A nanobody against a fungal ubiquitin-like domain

Our starting design is a nanobody that lies across the strands and neighbouring loops of its target, a ubiquitin-like domain-containing protein from Agaricomycetes incertae sedis. A computational model judges predicted interfaces here, so every structure and every change in binding is calculated, not measured.

The target sequence is: MLVQVVTSTGEEVYFKIKRGTKLKKLQGAYAAKVGKDVNTFRFLYDGNRINDDDTPASLDMENDDTIDVMVEQVGGNV

The starting nanobody is: QVQLVESGGGLVQAGGSLRLSCAASGSISSAKRSGWYRQAPGKQRELVAAITKRGNTIYADSVKGRFTLSRDNAKNTVYLQMNSLKPEDTAVYYCNVISDGQYWGQGTQVTVSS

In silico complex, binder last:
């Protein structure tokens, strides 16, 4: 199935993924593509944070659905 | 093709409010995502707020609790209510719709004076 990742700057990145594949793999692939640590990003589906074991099937995602990627808030506990 | 026209920008003092409107030339009821981005001089464009296909809203951390995004499907219009405005909210605000493609408005200037 096709999934669109929409960045905090409005760019789109497309991924093909099977419904049974953990979305953590997609998150890792996105982070590698942009050259950053995956932990610098927050990934949302339908406004909700994607959990470690979520799959397109577990979230009842449809083809051409969007995932929003946001930068995690900088400056946590320094 | 979808054309987007923003309105409602302007100059406002800190603590004030503005309501932005984005009128679409086509139906937005089937859009995958609708919302607003902003870009301040010398900065990258950033997400402000979006409504998902299922109607849930996403807000940037910097605007949560101050801004409210809404959609009127009958008027093909997306609204951004901006309250408790701060000088750091000064930017050009762009309407954005994702449907059969990604569409952008021309932008509307919001200036918040101290």
């Amino acid at each position: 199935m096709l999934v669109q990742v929409v960045t905090s700057t409005g760019e789109e990145v497309y991924f093909k993924i099977k419904r049974g594949t953990k979305l953590k793999k997609l998150q890792g692939a996105y982070a590698a593509k942009v050259g950053k640590d995956v932990n610098t990003f927050r990934f949302l589906y339908d406004g909700n944070r994607i959990n470690d074991d979520d799959t397109p099937a577990s979230l009842d995602m449809e083809n051409d659905d969007t995932i929003d990627v946001m930068v995690e808030q900088v400056g946590g506990n320094v | 093709q979808v054309q987007l026209v923003e309105s409602g920008g302007g100059l406002v003092q800190a603590g004030g409010s503005l309501r932005l409107s984005c009128a679409a030339s086509g139906s937005i009821s089937s859009a995958k995502r609708s919302g607003w981005y902003r870009q301040a001089p010398g900065k990258q464009r950033e997400l402000v707020a979006a409504i998902t296909k299922r109607g849930n809203t996403i807000y940037a951390d910097s605007v949560k609790g101050r801004f409210t995004l809404s959609r009127d499907n009958a008027k093909n219009t997306v609204y951004l209510q901006m309250n408790s405005l701060k000088p750091e909210d000064t930017a050009v605000y762009y309407c954005n719709v994702i449907s059969d493609g990604q569409y952008w408005g021309q932008g509307t200037q919001v200036t918040v004076s101290s």

Numbering runs sequentially along each chain, without an antibody scheme. The binder's CDR2 gathers around the target's Asp46, while Arg33 in CDR1 forms a salt bridge with target Asp68. CDR3 reaches target Val6 and Glu12, and the framework holds the target loop at Ser8 and Thr9. Each trial makes several changes to the template, our best binder so far.

Trial 1 combines K32L and Q102L, in CDR1 and CDR3, with T52N in CDR2, and is predicted to be beneficial. Binder Leu32 keeps the lysine's contact with target Asp64 but loses Thr66, which binder Arg33 picks up. The new Asn52 hydrogen-bonds to target Asp46, as the threonine did, and Leu102 stays against target Glu12 while giving up a hydrogen bond to the Gly10 backbone. Elsewhere, binder Arg45 and Arg54 gain salt bridges to target Glu11 and Asp46, perhaps outweighing the lost hydrogen bonds. All three changes enter the template.

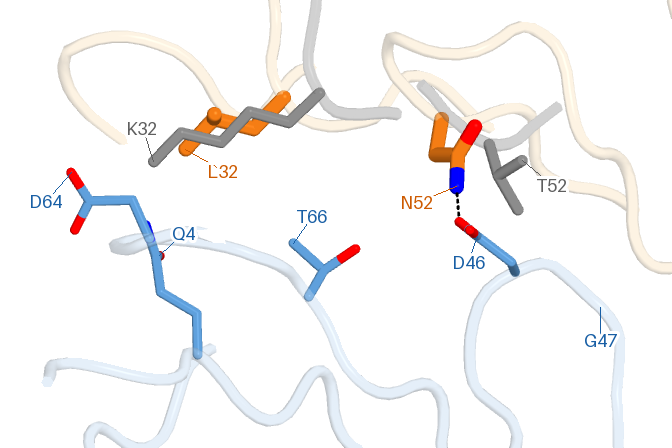
K32L and T52N near target Asp46, Asp64 and Thr66, with old side chains gray, new ones orange and target residues blue. In every panel, a dashed line is a polar contact in that particular model; the description keeps to bonds found in a majority of the models.

Trial 2 revisits those positions with L32I, N52H and L102D, a set predicted to be beneficial. Binder Ile32 extends from target Asp64 to Asp65 and Thr66. His52 trades the asparagine's hydrogen bond to target Asp46 for one to Asp65, and lays its ring against Tyr45 and Asp46. This fuller fit plausibly offsets the salt bridges lost by binder Lys53 and Arg54, and the like charge that Asp102 brings beside target Glu12. We carry all three forward.

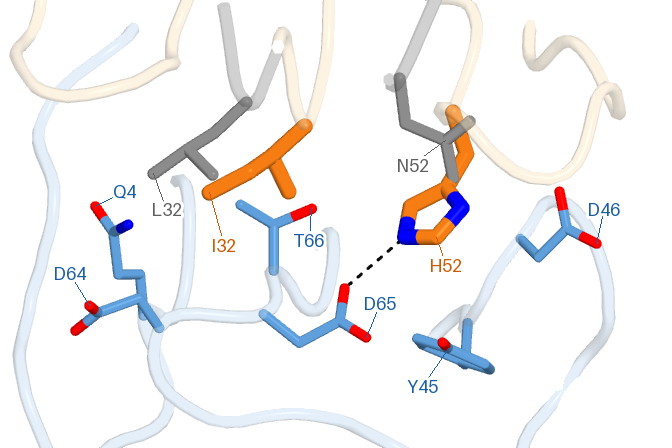
L32I and N52H with target Tyr45, Asp46, Asp64, Asp65 and Thr66.

In trial 3, R54W, G55S and D102E are predicted to be strongly deleterious. The template's Arg54 rests against target Tyr45 and Asp46, with Gly55 at the edge of Asp46. The variant cannot be placed reliably, so we have no new contacts to read, though a bulky indole and the loss of glycine might both strain CDR2.

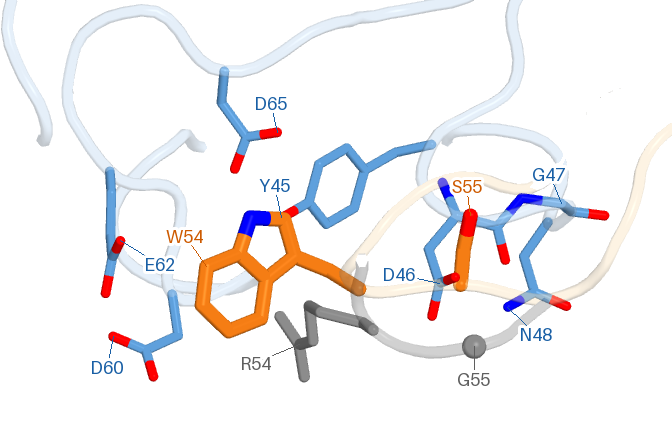
R54W and G55S, laid onto the template's pose, near target Tyr45 and Asp46.

Trial 4 brings N56R, T57W and I58A, and the predicted effect is strongly deleterious. Binder Asn56 normally hydrogen-bonds to both the side chain and backbone of target Asp46, and binder Ile58 covers target Leu44, Gly47 and Asp68. No dependable complex emerges. Arginine may be too long to replace the asparagine, and alanine offers little surface.

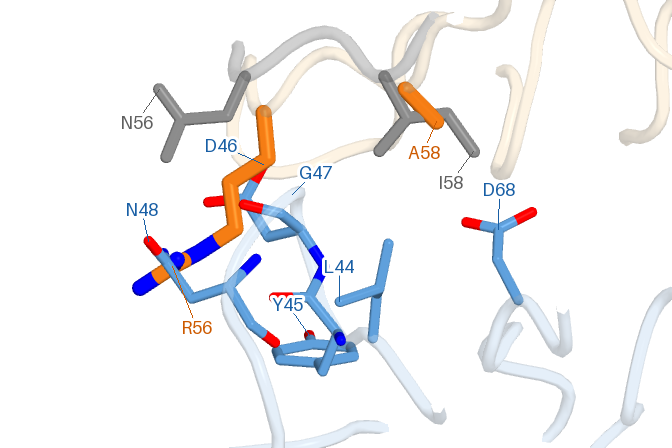
N56R and I58A, laid onto the template's pose, with target Leu44, Asp46 and Asp68.

For trial 5 we have I32L, Y59S and D102E, predicted to be deleterious. Binder Leu32 reaches only target Asp64, losing Asp65 and Thr66. Serine, like the tyrosine before it, only grazes target Met70, and Glu102 keeps the like charge beside target Glu12. The visible loss is at position 32, suggesting that isoleucine's branching fits better.

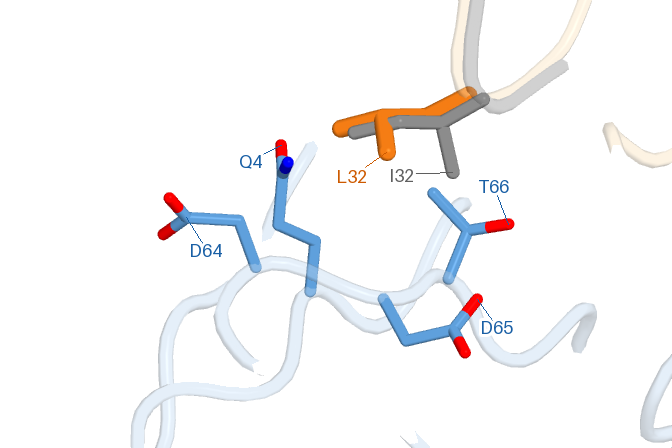
I32L beside target Asp64, Asp65 and Thr66.

H52V, N56T and I58Y make up trial 6, which is predicted to be strongly deleterious. The binding arrangement becomes uncertain. Valine cannot supply the hydrogen bond from binder His52 to target Asp65, and threonine may be too short to hold target Asp46 as binder Asn56 does.

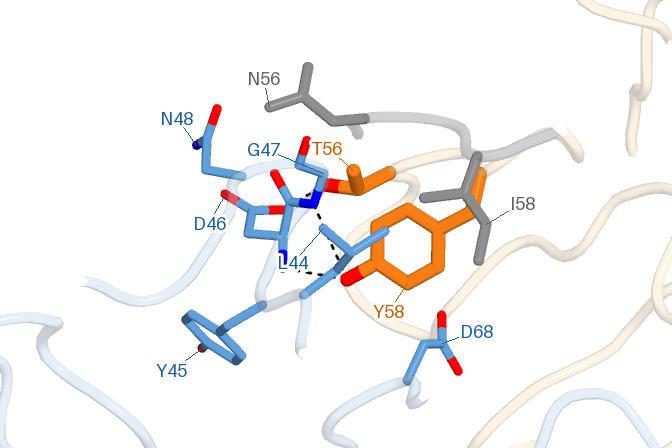
I58Y and N56T with target Leu44, Asp46, Gly47 and Asp68.

Trial 7, with R33W, R54K and I58T, is predicted to be highly deleterious. We get no trustworthy structure, but tryptophan cannot form the salt bridge from binder Arg33 to target Asp68, and threonine offers target Leu44 less hydrocarbon than isoleucine does. Lysine at least preserves the charge at binder position 54.

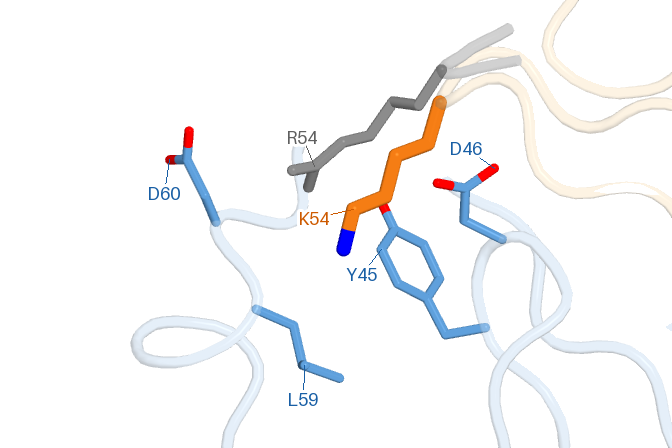
R54K, laid onto the template's pose, near target Tyr45 and Asp46.

Trial 8 tests G55K, N56H and Y59I, with a strongly deleterious prediction. The variant has no well-defined placement. Binder Gly55 and Tyr59 contribute little direct contact in the template, so we might suspect a disturbed loop shape, or a histidine unable to copy the bonds from binder Asn56 to target Asp46.

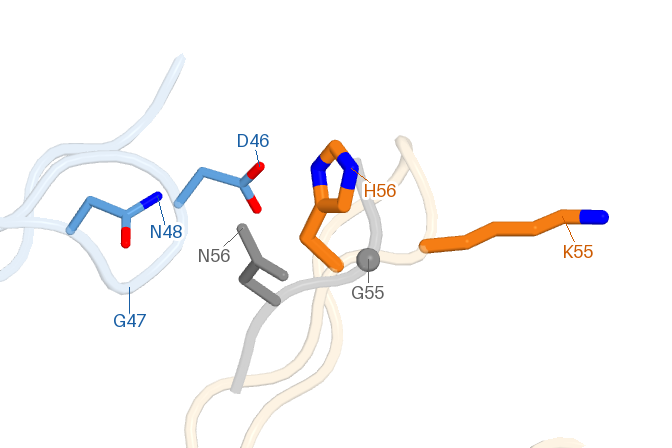
N56H and G55K beside target Asp46, Gly47 and Asn48.

In trial 9 the changes are R54Y, T57F and D102K, together predicted to be strongly deleterious. Binder Tyr54 keeps the arginine's contacts and adds a hydrogen bond to the backbone of target Asp60, while Phe57 remains peripheral. Lys102 turns the like-charge pairing with target Glu12 into a salt bridge. Binder Ile98 does lose target Val6 and Glu12, but the contacts hardly explain so large a drop.

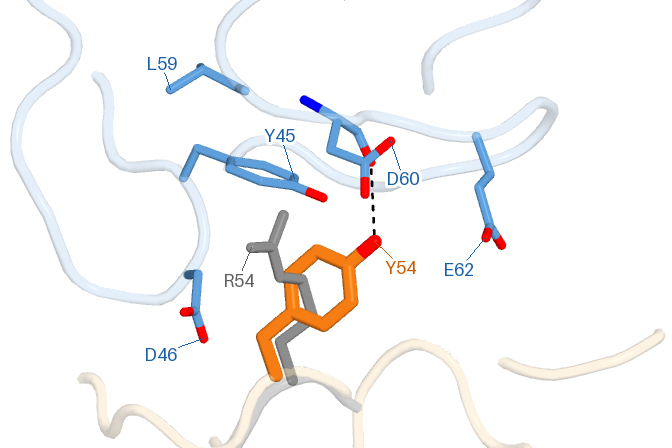
R54Y with target Tyr45, Asp46 and Asp60.

Trial 10 introduces G55F, N56Q and D102H, and is predicted to be very deleterious. Binder Gln56 still touches target Asp46, but the asparagine's hydrogen bonds are gone, as though an extra methylene puts the amide out of register. Phe55 finds no lasting partner. His102 hydrogen-bonds to target Glu12, while binder Ile98 loses that residue and Val6.

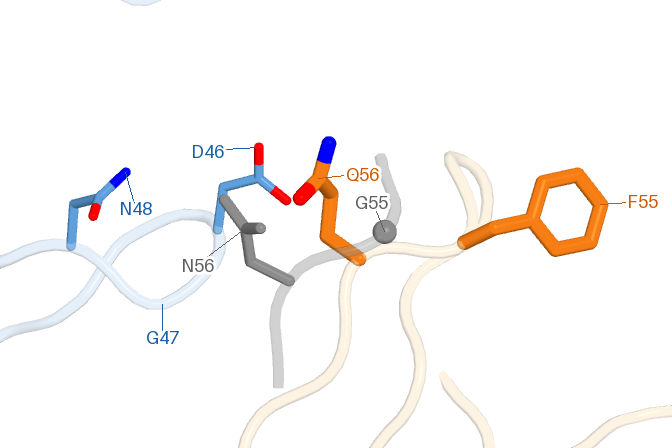
N56Q and G55F near target Asp46, Gly47 and Asn48.

With I32K, H52T and D102F, trial 11 is predicted to be strongly deleterious. Binder positions 32 and 52 return to their starting residues. Lys32 only hydrogen-bonds to the backbone of target Asp64, and Thr52 bonds to target Asp46 but loses Tyr45 and Asp65. Phe102 adds contact with target Val6, apparently too little to compensate.

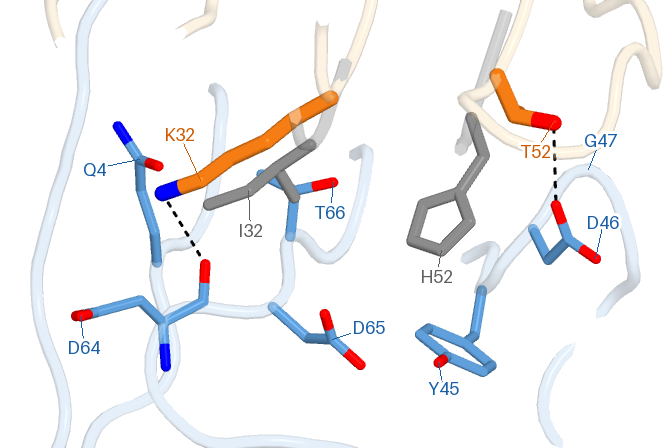
H52T and I32K with target Tyr45, Asp46, Asp64 and Asp65.

Trial 12 joins R33D, I58Y and D102R, and the predicted result is strongly deleterious. No reliable arrangement is found. Aspartate would replace the salt bridge from binder Arg33 to target Asp68 with repulsion, and tyrosine may crowd the space that binder Ile58 fills beside that same residue.

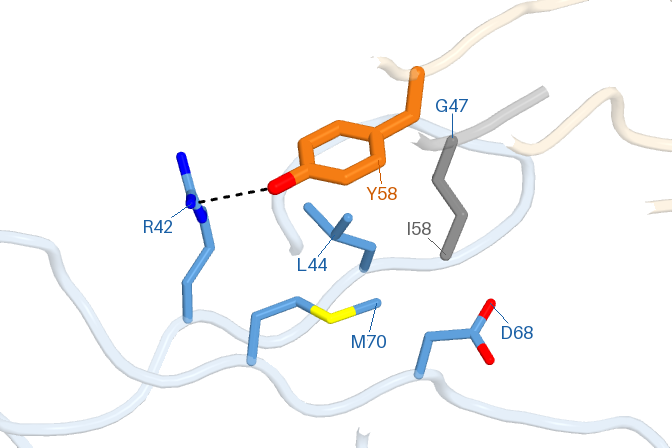
I58Y near target Leu44, Gly47 and Asp68.

R54H, Y59F and D102R, in trial 13, are predicted to be deleterious. Binder His54 keeps target Asp46 but loses Tyr45, and Phe59 still just brushes target Met70. Arg102 gains a salt bridge to target Glu12 and a hydrogen bond to Tyr14. The loss at Tyr45 may matter, and once again pairing with Glu12 fails to rescue a variant.

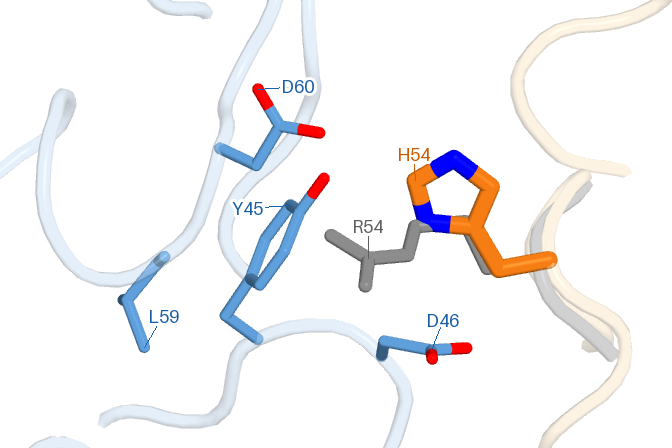
R54H beside target Tyr45 and Asp46.

Trial 14 makes T57S, I58L and D102I, and is predicted to be neutral. Binder Leu58 keeps target Asp68 while losing Leu44 and Gly47, and Ser57 stays at the margin. Ile102 touches target Glu12 without the like charge. Either these differences are minor or they cancel, and the template stays as it is.

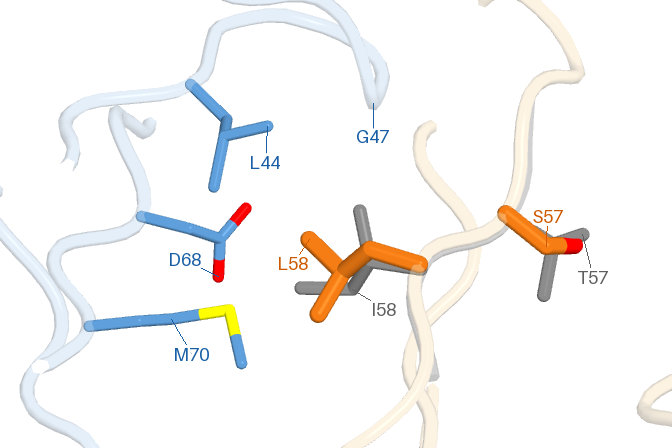
I58L and T57S with target Leu44, Gly47 and Asp68.

Trial 15 combines G55P with T57S and D102I, for a strongly deleterious prediction. Binder Pro55 makes as little contact as glycine, but binder His52 leaves target Tyr45 and Asp46 for Thr66 and Asp68. Since the other two changes also appear in the preceding neutral trial, the likely cause is proline's rigid backbone reshaping CDR2.

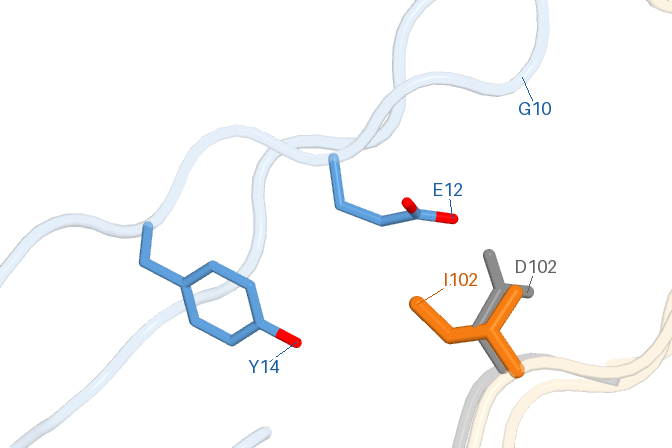
D102I near target Gly10, Glu12 and Tyr14.

In trial 16, I32L, R33P and Y59R are predicted to be highly deleterious. The complex is too uncertain to inspect. Proline removes the charge that binder Arg33 offers target Asp68, along with the long chain touching Val6 and Thr66, and it may also distort CDR1.

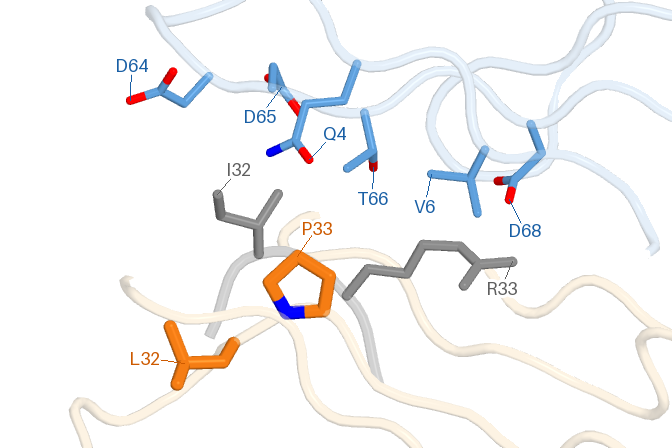
R33P and I32L, laid onto the template's pose, with target Val6, Asp64, Thr66 and Asp68.

Trial 17 carries R54I, T57N and I58E, a combination predicted to be strongly deleterious. Again the binder has no dependable placement. Glutamate would put a negative charge where binder Ile58 meets target Leu44 and Asp68, and isoleucine lacks the reach and charge of binder Arg54.

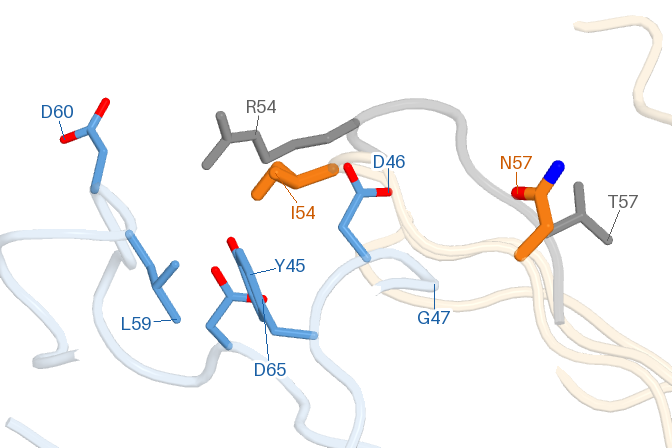
R54I and T57N, laid onto the template's pose, near target Tyr45, Asp46 and Gly47.

For trial 18, G55L, Y59H and D102E are predicted to be deleterious. Binder Leu55 and His59 only skim target Asp46 and Met70, as their predecessors do, and Glu102 still faces the like charge of target Glu12. These essentially unchanged contacts do not explain the result.

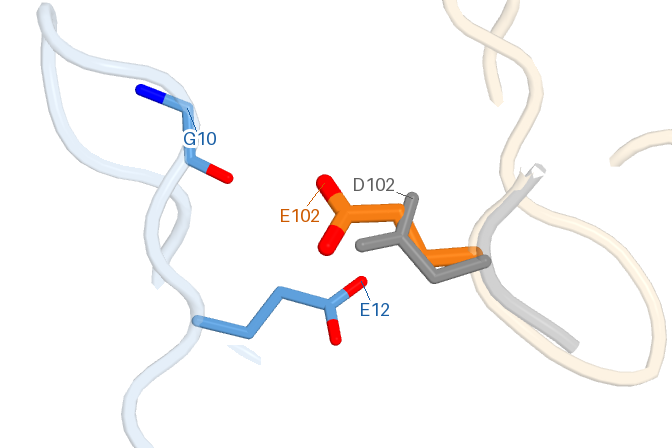
D102E beside target Gly10 and Glu12.

Trial 19 tries R54K, T57I and D102W, and the predicted effect is neutral. Binder Lys54 keeps target Tyr45 and Asp46, adding hydrogen bonds to Tyr45 and the backbone of target Leu59 and Asp60. Ile57 makes no steady contact. Trp102 spreads over target Val6, Gly10 and Glu12 and hydrogen-bonds to Gln4, but binder Arg33 and Ile98 lose Val6, so the gains may simply replace older contacts. The template is retained.

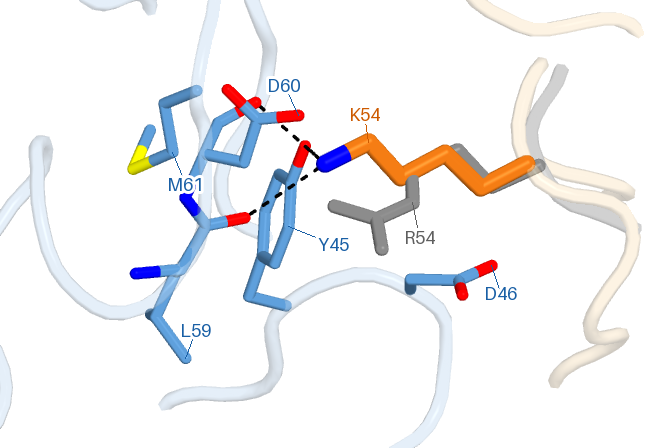
R54K with target Tyr45, Asp46, Leu59 and Asp60.

The best design overall is therefore the one from trial 2, which differs from the start by K32I, T52H and Q102D. Its interface is modelled with confidence, and it is predicted to bind far better than the starting nanobody.

Its sequence is: QVQLVESGGGLVQAGGSLRLSCAASGSISSAIRSGWYRQAPGKQRELVAAIHKRGNTIYADSVKGRFTLSRDNAKNTVYLQMNSLKPEDTAVYYCNVISDGDYWGQGTQVTVSS

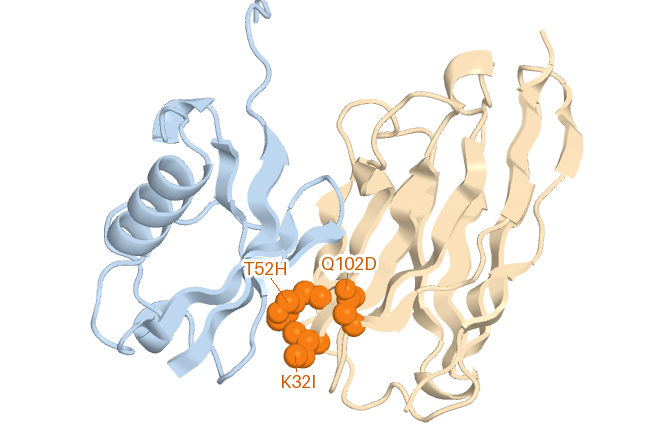
The whole final complex, with the target pale blue, the binder pale orange and side chains that differ from the start as orange spheres.

So what does this target want? Because the changes come in groups, our answers are inferences. The predictions favor a CDR2 fitted closely around target Tyr45 and Asp46: histidine at binder position 52, which also bonds to target Asp65, a long positive side chain at 54, glycine at 55, and asparagine at 56 for its hydrogen bonds. Position 58 appears to need a medium-sized aliphatic residue, isoleucine or leucine. In CDR1 they favor isoleucine at 32, against target Asp64 through Thr66, and arginine at 33, paired with target Asp68. The framework's hold on target Ser8 through Gly10 persists, though no trial changes those binder residues.

Binder positions 57 and 102 look more tolerant, and no variant with a salt bridge from 102 to target Glu12 comes out ahead. The predictions argue against replacing binder Arg33, Gly55 or Asn56, against small, polar or aromatic residues at 58, and against disturbing Tyr59, despite its slight contact. Above all, they favor preserving the fit around target Asp46 and Asp68 over collecting new contacts at the edge.